Engineering a nanobody against adenosylcobinamide kinase

A histidine in a loop of the target, adenosylcobinamide kinase from Eubacteriales, rests against a tyrosine and a tryptophan from the framework of a 118-residue nanobody. This interface and all those below are computer models, and the effects on binding are predicted from them, not measured.

Target sequence: MILIIGGAYCGKENFAREYFSVHPVDCTPEEALNAPAILNLHEILWTILELGESTDAYIEQLIMQNPEAVILCDEIGMGVVPVDCLERLWREATGRACYELAKNAEKVIRVVCGIPVFLKD

Starting nanobody: QVQLQESGGGLVQPGGSLRLSCAASGSTSGIAVMGWYRQVPGKERELVATIQSNGGTYFADSARGRFTISRGNAKNTVYLQMNNLKPEDTAVYYCWSLSKSYLYYGTWGQGTQVTVSS

Backbone model:
Amino acid sequence: MILIIGGAYCGKENFAREYFSVHPVDCTPEEALNAPAILNLHEILWTILELGESTDAYIEQLIMQNPEAVILCDEIGMGVVPVDCLERLWREATGRACYELAKNAEKVIRVVCGIPVFLKD
Amino acid sequence: QVQLQESGGGLVQPGGSLRLSCAASGSTSGIAVMGWYRQVPGKERELVATIQSNGGTYFADSARGRFTISRGNAKNTVYLQMNNLKPEDTAVYYCWSLSKSYLYYGTWGQGTQVTVSS
């Protein structure tokens, strides 16, 4: 498993294509369980929260069923603290998801302004 | 290193079928995912289908329901069965693999042409 994080439009997708020769895809929560590369984990987690389901349980399932995935996720906890309860839950859930994924990932890369920083290698 | 060789491309009528094969050779023990991308000239490569070492499969929307992916007995060969082919399926089809062996490398085959026209 590889985790690639960074801000929106930071160049994560281009980095995955160029460095790993992998083309991430937009996935539904179900599709991501088998996809080779996942573009939109943060949006998947939003969908799960809207359904009132456990994001922690989903991440456990993702790790178990798709251990080889290349996972891209926006860092959404950067900026002004939201007043919306769902957006706060989403920021927290995304942070916990990335923490659990990073424990199981062989590599963790943060992309900043198109420049990769290898956090775990 | 992993080398990929595609075969089975060709010309087919709309509604017809083709079966693509990809044989992997070299350092194959670390292959985690195998599958297929396709490319129309002037466009980016798009995912068609993949199969994980655990048997999990993924299909793009354009392929779902019409294409199937399977692995050969030796696990170093992957097949794409393409049914009910349409003119928009015309492309160069590339075998693709993701290997865990050193750095999680994606590897491309040389490509095989699929042409769907009357």
């Amino acid at each position: 498993m590889i985790l690639i994080i960074g801000g929106a439009y930071c160049g994560k997708e281009n980095f995955a294509r160029e460095y790993f020769s992998v083309h991430p895809v937009d996935c539904t929560p179900e599709e991501a369980l088998n996809a080779p590369a996942i573009l939109n984990l943060h949006e998947i987690l939003w969908t799960i929260l809207e359904l009132g389901e456990s994001t922690d349980a989903y991440i456990e399932q993702l790790i178990m069923q798709n251990p080889e995935a290349v996972i891209l996720c926006d860092e959404i906890g950067m900026g002004v603290v939201p007043v919306d309860c769902l957006e706060r839950l989403w920021r927290e859930a995304t942070g916990r998801a990335c923490y659990e994924l990073a424990k199981n990932a062989e590599k963790v890369i943060r992309v900043v302004c198109g420049i990769p920083v290898f956090l775990k290698d | 290193q992993v080398q990929l060789q595609e075969s089975g491309g060709g010309l087919v009528q709309p509604g017809g079928s083709l079966r693509l094969s990809c044989a992997a050779s070299g350092s194959t023990s670390g292959i985690a995912v195998m599958g297929w991308y396709r490319q129309v000239p002037g466009k980016e490569r798009e995912l068609v289908a993949t199969i994980q070492s655990n048997g999990g499969t993924y299909f793009a929307d354009s392929a779902r329901g019409r294409f199937t992916i399977s692995r050969g007995n030796a696990k170093n060969t992957v097949y794409l069965q393409m049914n009910n082919l349409k003119p928009e399926d015309t492309a160069v089809y590339y075998c693709w693999s993701l290997s865990k062996s050193y750095l999680y490398y994606g590897t491309w085959g040389q490509g095989t042409q699929v042409t769907v026209s009357s």

Both chains are numbered sequentially, without an antibody numbering scheme. The histidine is target H23, and its aromatic partners are binder Y37 and W108. The binder's CDR2 lies along target N34 to P36 and reaches Q65 and N66. CDR3 hydrogen-bonds to the backbone of target F20 and S21, and both CDR1 and CDR3 meet target E68. Every change is made to the parent, the best binder so far, which at first is the starting nanobody.

1. If L98W+K100R is made, binding to the target is likely to be poorer. In the parent, L98 grazes target E68 and V70, while K100 forms salt bridges with target E68 and E106. The variant cannot be placed reliably, and the effects of its two changes cannot be separated.

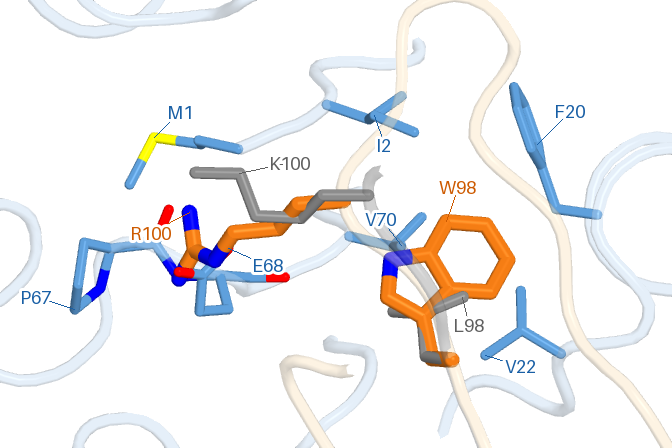
L98W+K100R laid onto the parent's pose, with old side chains gray, new ones orange, and target residues, including I2, F20, V22, E68 and V70, blue. Only one of the repeated predictions is pictured each time, with dashes for its possible hydrogen bonds; some don't hold up in repeat predictions, and the text doesn't count them.

2. Against the target, the Q52N form is predicted to perform worse than the parent. Binder Q52, in CDR2, hydrogen-bonds to target N66. Asparagine keeps the amide but is one methylene shorter. Reach may matter in this parent, though the variant's position is too uncertain to show it.

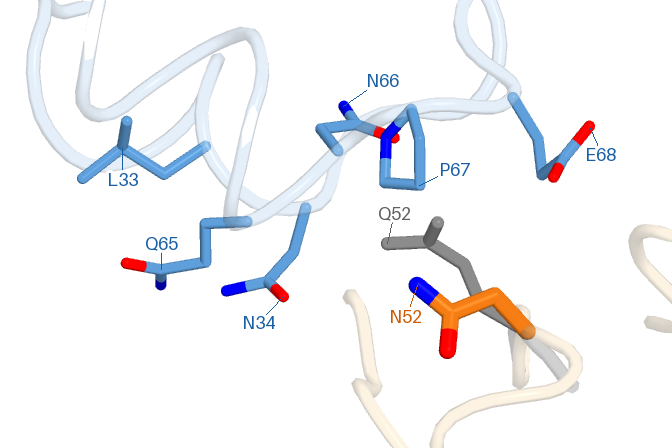
Q52N near target N34, Q65, N66 and E68.

3. Set beside the parent, the Y104W variant is expected to bind more weakly. Binder Y104, in CDR3, has no consistent partner on the target at this stage, and the tryptophan form yields no dependable complex. The contacts do not explain the loss.

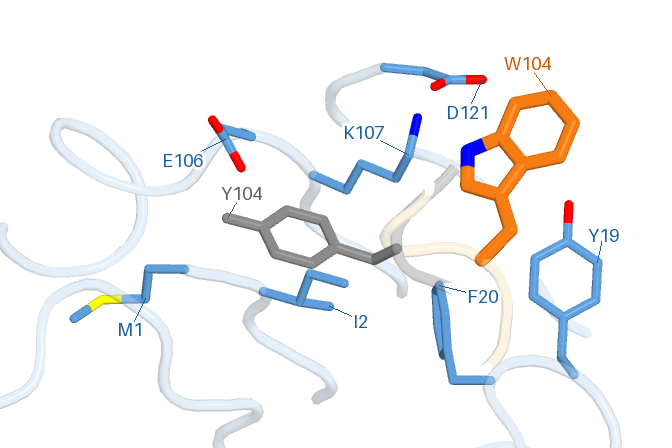
Y104W on the parent's pose, near target I2, F20, E106 and K107.

4. Introducing V33T raises the binder's predicted affinity. This CDR1 valine only brushes target P36 and E68. Threonine is similar in size but carries a hydroxyl, and it hydrogen-bonds to target E68 through both side chain and backbone. Binder S53 now does the same, and binder Q52 settles against target N66, although K100 loses its salt bridge to target E68. The new bonds around the carboxylate probably outweigh that loss. V33T is carried forward.

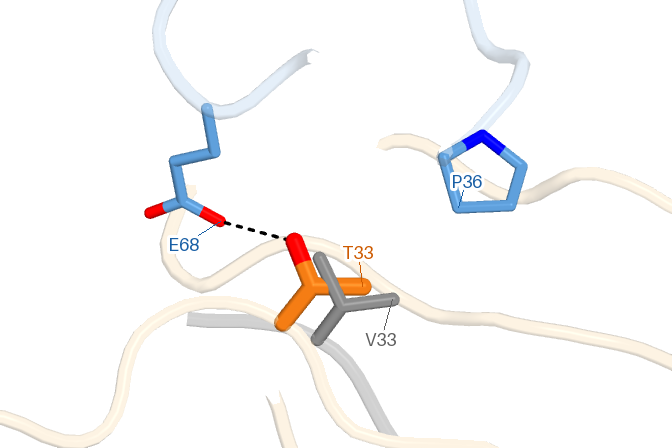
V33T beside target P36 and E68.

5. If T57K+L98R is made, binding is likely to be far poorer. Both original contacts are light: binder T57 with target N34, and binder L98 with target E68 and V70. No reliable arrangement emerges for the variant. A charged arginine may sit badly beside the nonpolar target V70, but this design alone cannot assign the blame.

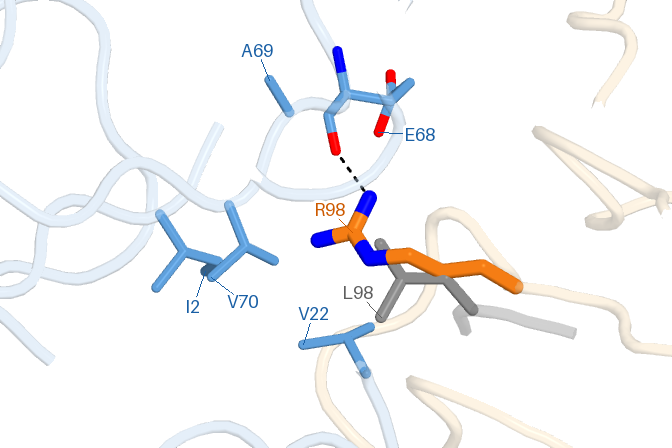
L98R among target I2, V22, E68, A69 and V70.

6. Against the target, the G56D form is computed to perform far worse than the parent. Binder G56, in CDR2, lies just within reach of target N34. Aspartate adds bulk and charge and restricts the backbone. Any of these could matter, but there is no trustworthy model of the new contacts.

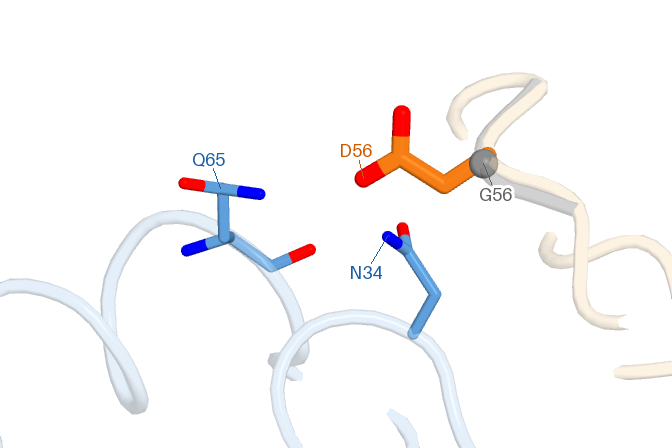
G56D on the parent's pose, with target N34 and Q65.

7. Compared with the parent, the N54W variant is predicted to bind much more weakly. Binder N54, also in CDR2, hydrogen-bonds to the backbone of target Q65. The variant has no well-defined placement, perhaps because a large indole is hard to accommodate here.

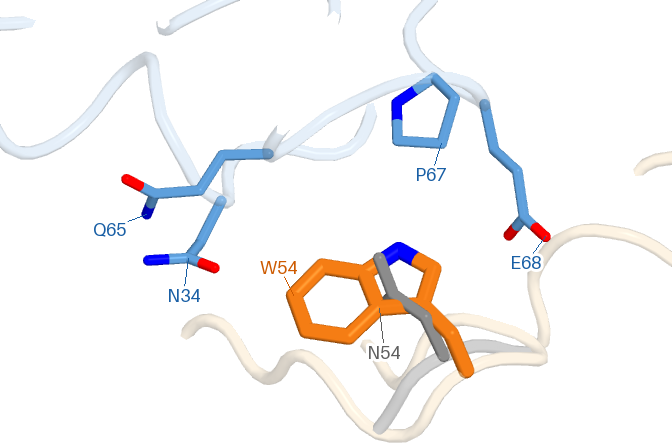
N54W on the parent's pose, with target N34, Q65, P67 and E68.

8. Introducing Q52N+Y105L leaves predicted affinity about the same. Binder Q52 rests against target N66, whereas N52 only skims target N34, Q65, N66 and E68. In CDR3, leucine preserves the contact of Y105 with target F20, which suggests that an aliphatic side chain can also serve there. Neither change is kept.

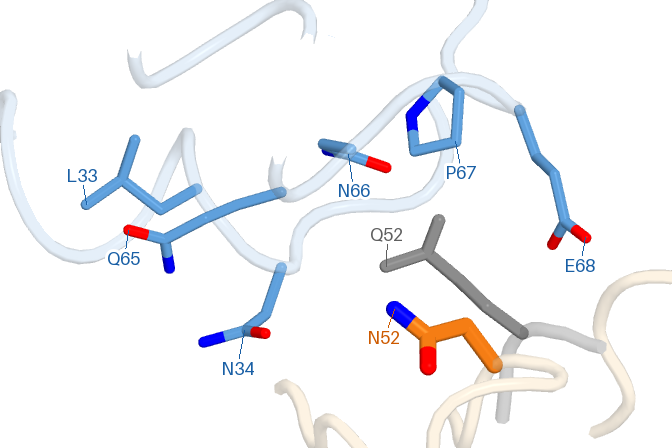
Q52N with target L33, N34, Q65, N66, P67 and E68.

9. If T33D+G56S is made, binding is likely to be far poorer. Aspartate replaces the threonine that hydrogen-bonds to target E68, and it could repel that carboxylate. Serine adds a side chain near target N34, at a position where design 6 also fares badly. The variant cannot be positioned with confidence, and either change or both may be responsible.

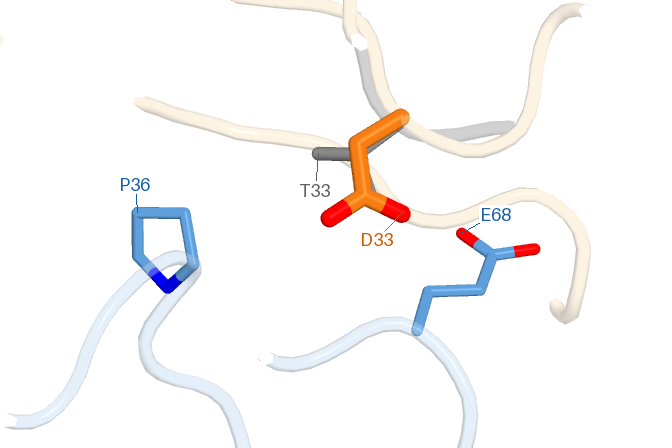
T33D on the parent's pose, beside target P36 and E68.

10. Against the target, the T57K form is predicted to perform better than the parent. Lysine, like threonine, makes only glancing contact with target N34, so the contacts leave the gain unexplained. Because design 5 has the same parent, its large loss now points to L98R. T57K joins V33T in the parent.

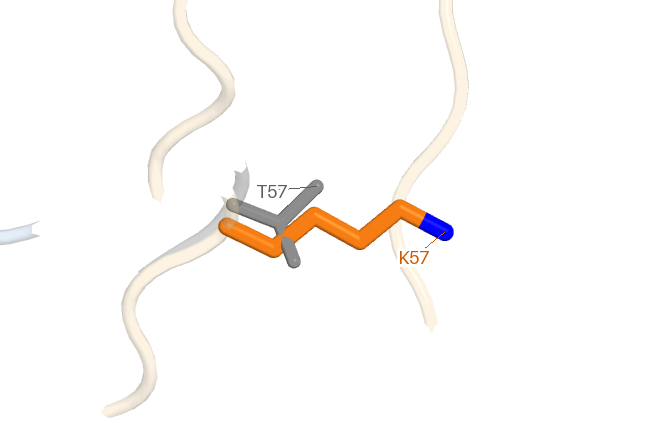
T57K, with no target residue close enough to be drawn.

11. Relative to the parent, the L98W variant is expected to bind more tightly. Leucine scarcely reaches target V22, E68 and V70, while the larger indole lies against target I2, F20, V22 and V70. Binder W96 also gains contact with target V22, and K100 recovers its salt bridge to target E68. In exchange, the binder's T33 side chain and S53 backbone lose their bonds to E68, and Q52 loses its packing with target N66. Better coverage of the hydrophobic patch probably pays for this. The result casts suspicion on K100R in design 1, although the parents differ. L98W is kept.

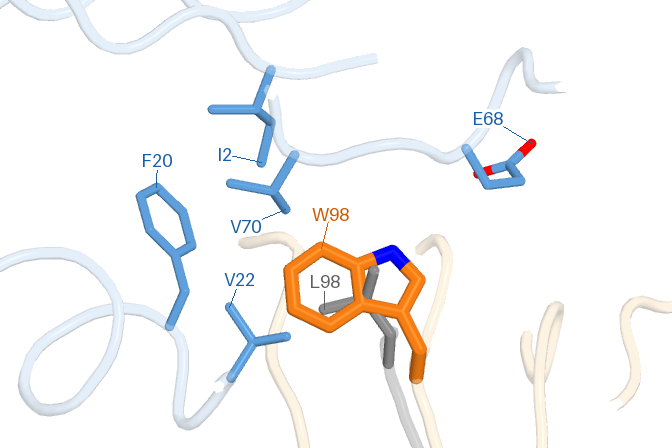
L98W among target I2, F20, V22, E68 and V70.

12. Introducing Q52N into this parent keeps its predicted affinity roughly level. Glutamine here hydrogen-bonds to target N66 and the backbone of target N34, while asparagine makes only faint contacts. Binder Y58 also loses its packing with target N34, as does W98 with target V22. The contacts do not show why these losses cost so little. Q52 stays.

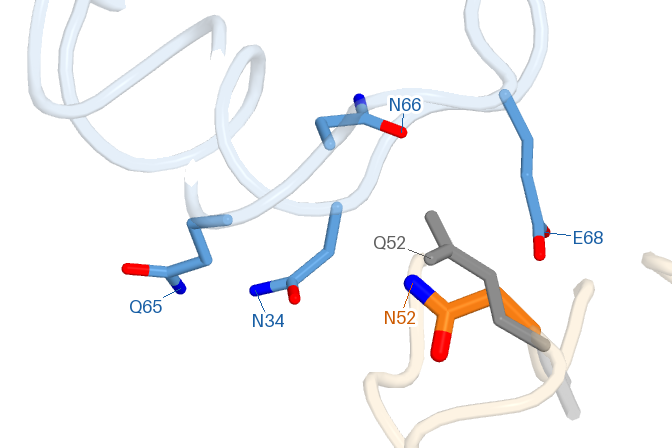
Q52N beside target N34, Q65, N66 and E68.

13. If A32S+Y104E is made, binding is likely to be better. In CDR1, serine sits against target E68 as alanine does. Binder Y104 by now touches target I2 and E106 and hydrogen-bonds to the latter, whereas glutamate finds no lasting partner. The salt bridge from binder E44 to target R17 also disappears. These contacts do not account for the improvement, and neither change can be credited alone. Both are carried forward.

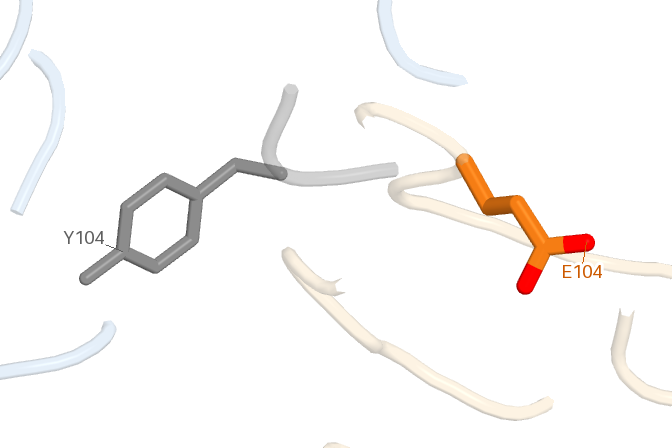
Y104E, with the old binder laid onto the new pose and no target residue near enough to be drawn.

14. Against the target, the G106P form is predicted to perform far worse than the parent. Binder G106, in CDR3, shares a backbone-to-backbone hydrogen bond with target F20. Proline lacks an amide hydrogen and constrains the chain, so it plausibly disrupts this pairing, although the variant gives no reliable structure to inspect.

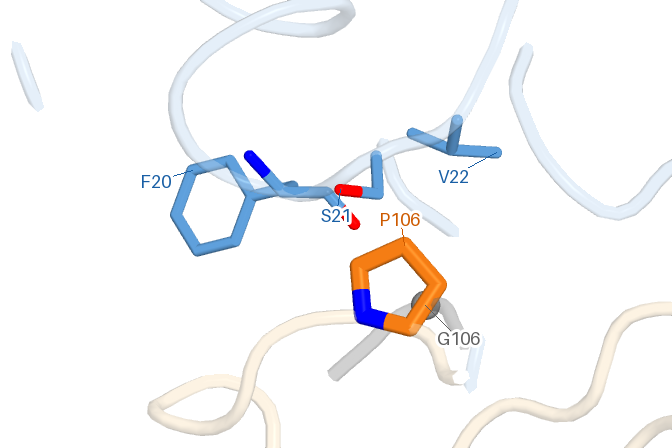
G106P on the parent's pose, with target F20, S21 and V22.

15. Set against the parent, the S32D variant is computed to bind much more weakly. Aspartate remains in contact with target E68, bringing like charges together, and repulsion is the likely cause. Binder Y105 loses contact with target I2, and W108 with target S21. The return of the salt bridge from binder E44 to target R17 does not compensate.

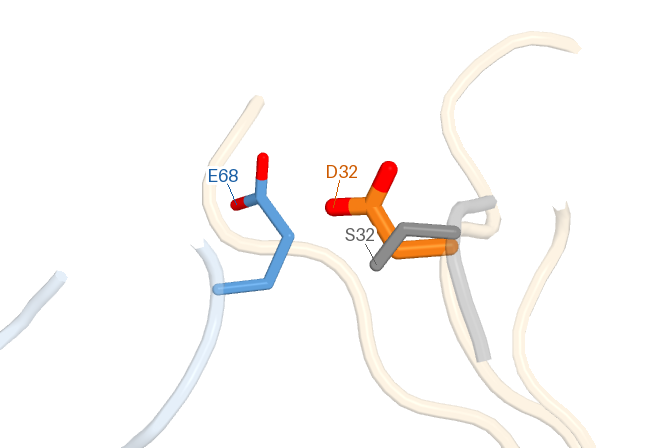
S32D beside target E68.

16. Introducing N54G leaves modelled affinity about where it is. In this parent, N54 only brushes target Q65, and glycine makes no persistent contact. Binder Q52 loses its bond to the target N34 backbone, while binder E44 regains target R17. N54 is retained, but it appears dispensable, which suggests that bulk is the trouble in design 7.

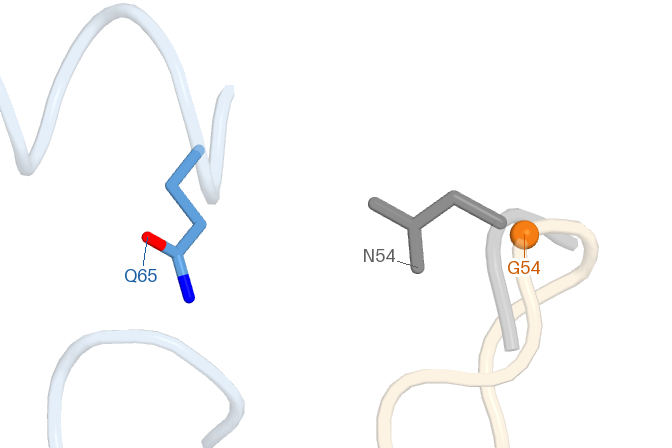
N54G near target Q65.

17. If K57A+G106S is made, binding is likely to be poorer. Alanine grazes target N34 just as lysine does. Serine replaces glycine's main-chain pairing with side-chain bonds to the backbone of target F20 and S21. The binder gains links to target R17 and Q65, but Y37 and Q52 lose their bonds to the target backbone and L47 loses target V25. Either change could contribute, since one removes the lysine favored in design 10 and the other alters the pairing.

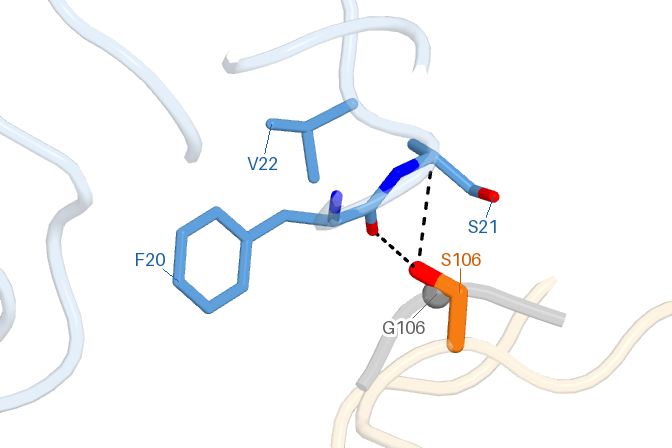
G106S with target F20, S21 and V22.

18. Against the target, the Y58N form is expected to perform far worse than the parent. This CDR2 tyrosine spreads across target V25, E31, N34, A35 and P36, while asparagine reaches only N34 and A35. Binder L47 also loses target P36, and binder Y37 and Q52 lose their bonds to the target backbone. The broad ring seems both to cover the surface and to steady its neighbors.

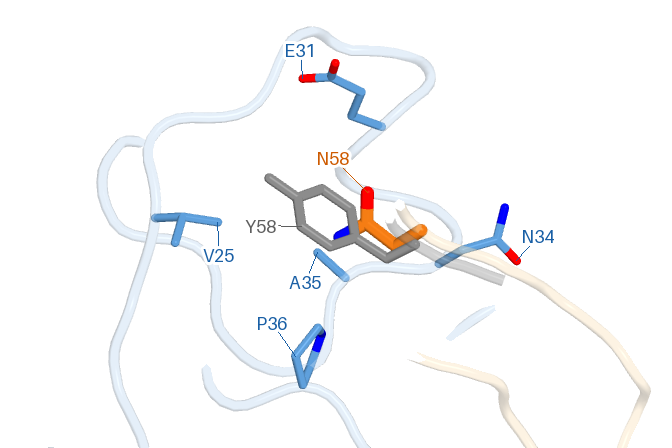
Y58N with target V25, E31, N34, A35 and P36.

19. Compared with the parent, the G106V variant is predicted to bind much more weakly. Valine presses against target S21, and the backbone bond to target F20 is gone. Binder W96 loses its hold on target S21 and V22, and W108 on target H23, although E44 regains target R17. Together with the proline and serine designs, this suggests that glycine best allows the two backbones to meet.

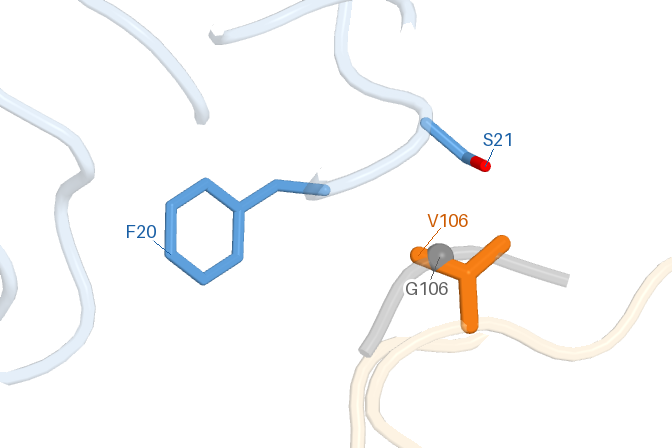
G106V beside target F20 and S21.

The best binder overall is design 13, which carries A32S+V33T+T57K+L98W+Y104E. It is predicted to bind far better than the starting nanobody, and its interface is modelled with confidence.

Final sequence: QVQLQESGGGLVQPGGSLRLSCAASGSTSGISTMGWYRQVPGKERELVATIQSNGGKYFADSARGRFTISRGNAKNTVYLQMNNLKPEDTAVYYCWSWSKSYLEYGTWGQGTQVTVSS

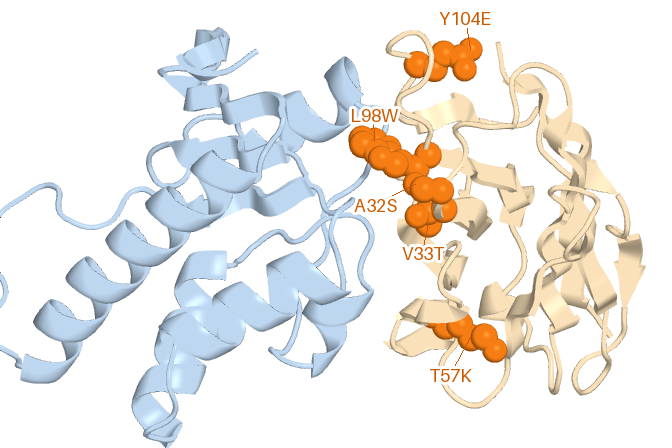
The whole final complex, with the target pale blue, the binder pale orange, and side chains that differ from the start as orange spheres.

The predictions favor a binder that brings broad aromatic side chains to this target's nonpolar surfaces: W98 over target I2, F20, V22 and V70, and Y58 across target V25, A35 and P36. They also favor glycine at binder 106, paired with the backbone of target F20. Binder Y37, R45 and W108 around target H23, along with L47 and W96, support the modelled interface but are not tested by substitution.

Near target E68, the favored residues are small, neutral and polar: threonine at binder 33 and, less certainly, serine at 32, whose benefit is seen only together with Y104E. Lysine at binder 57 helps for reasons the contacts do not reveal. The predictions argue against an acidic side chain next to target E68, arginine in the hydrophobic patch, tryptophan at binder 54, loss of the ring at 58, and replacement of the glycines at 56 and 106.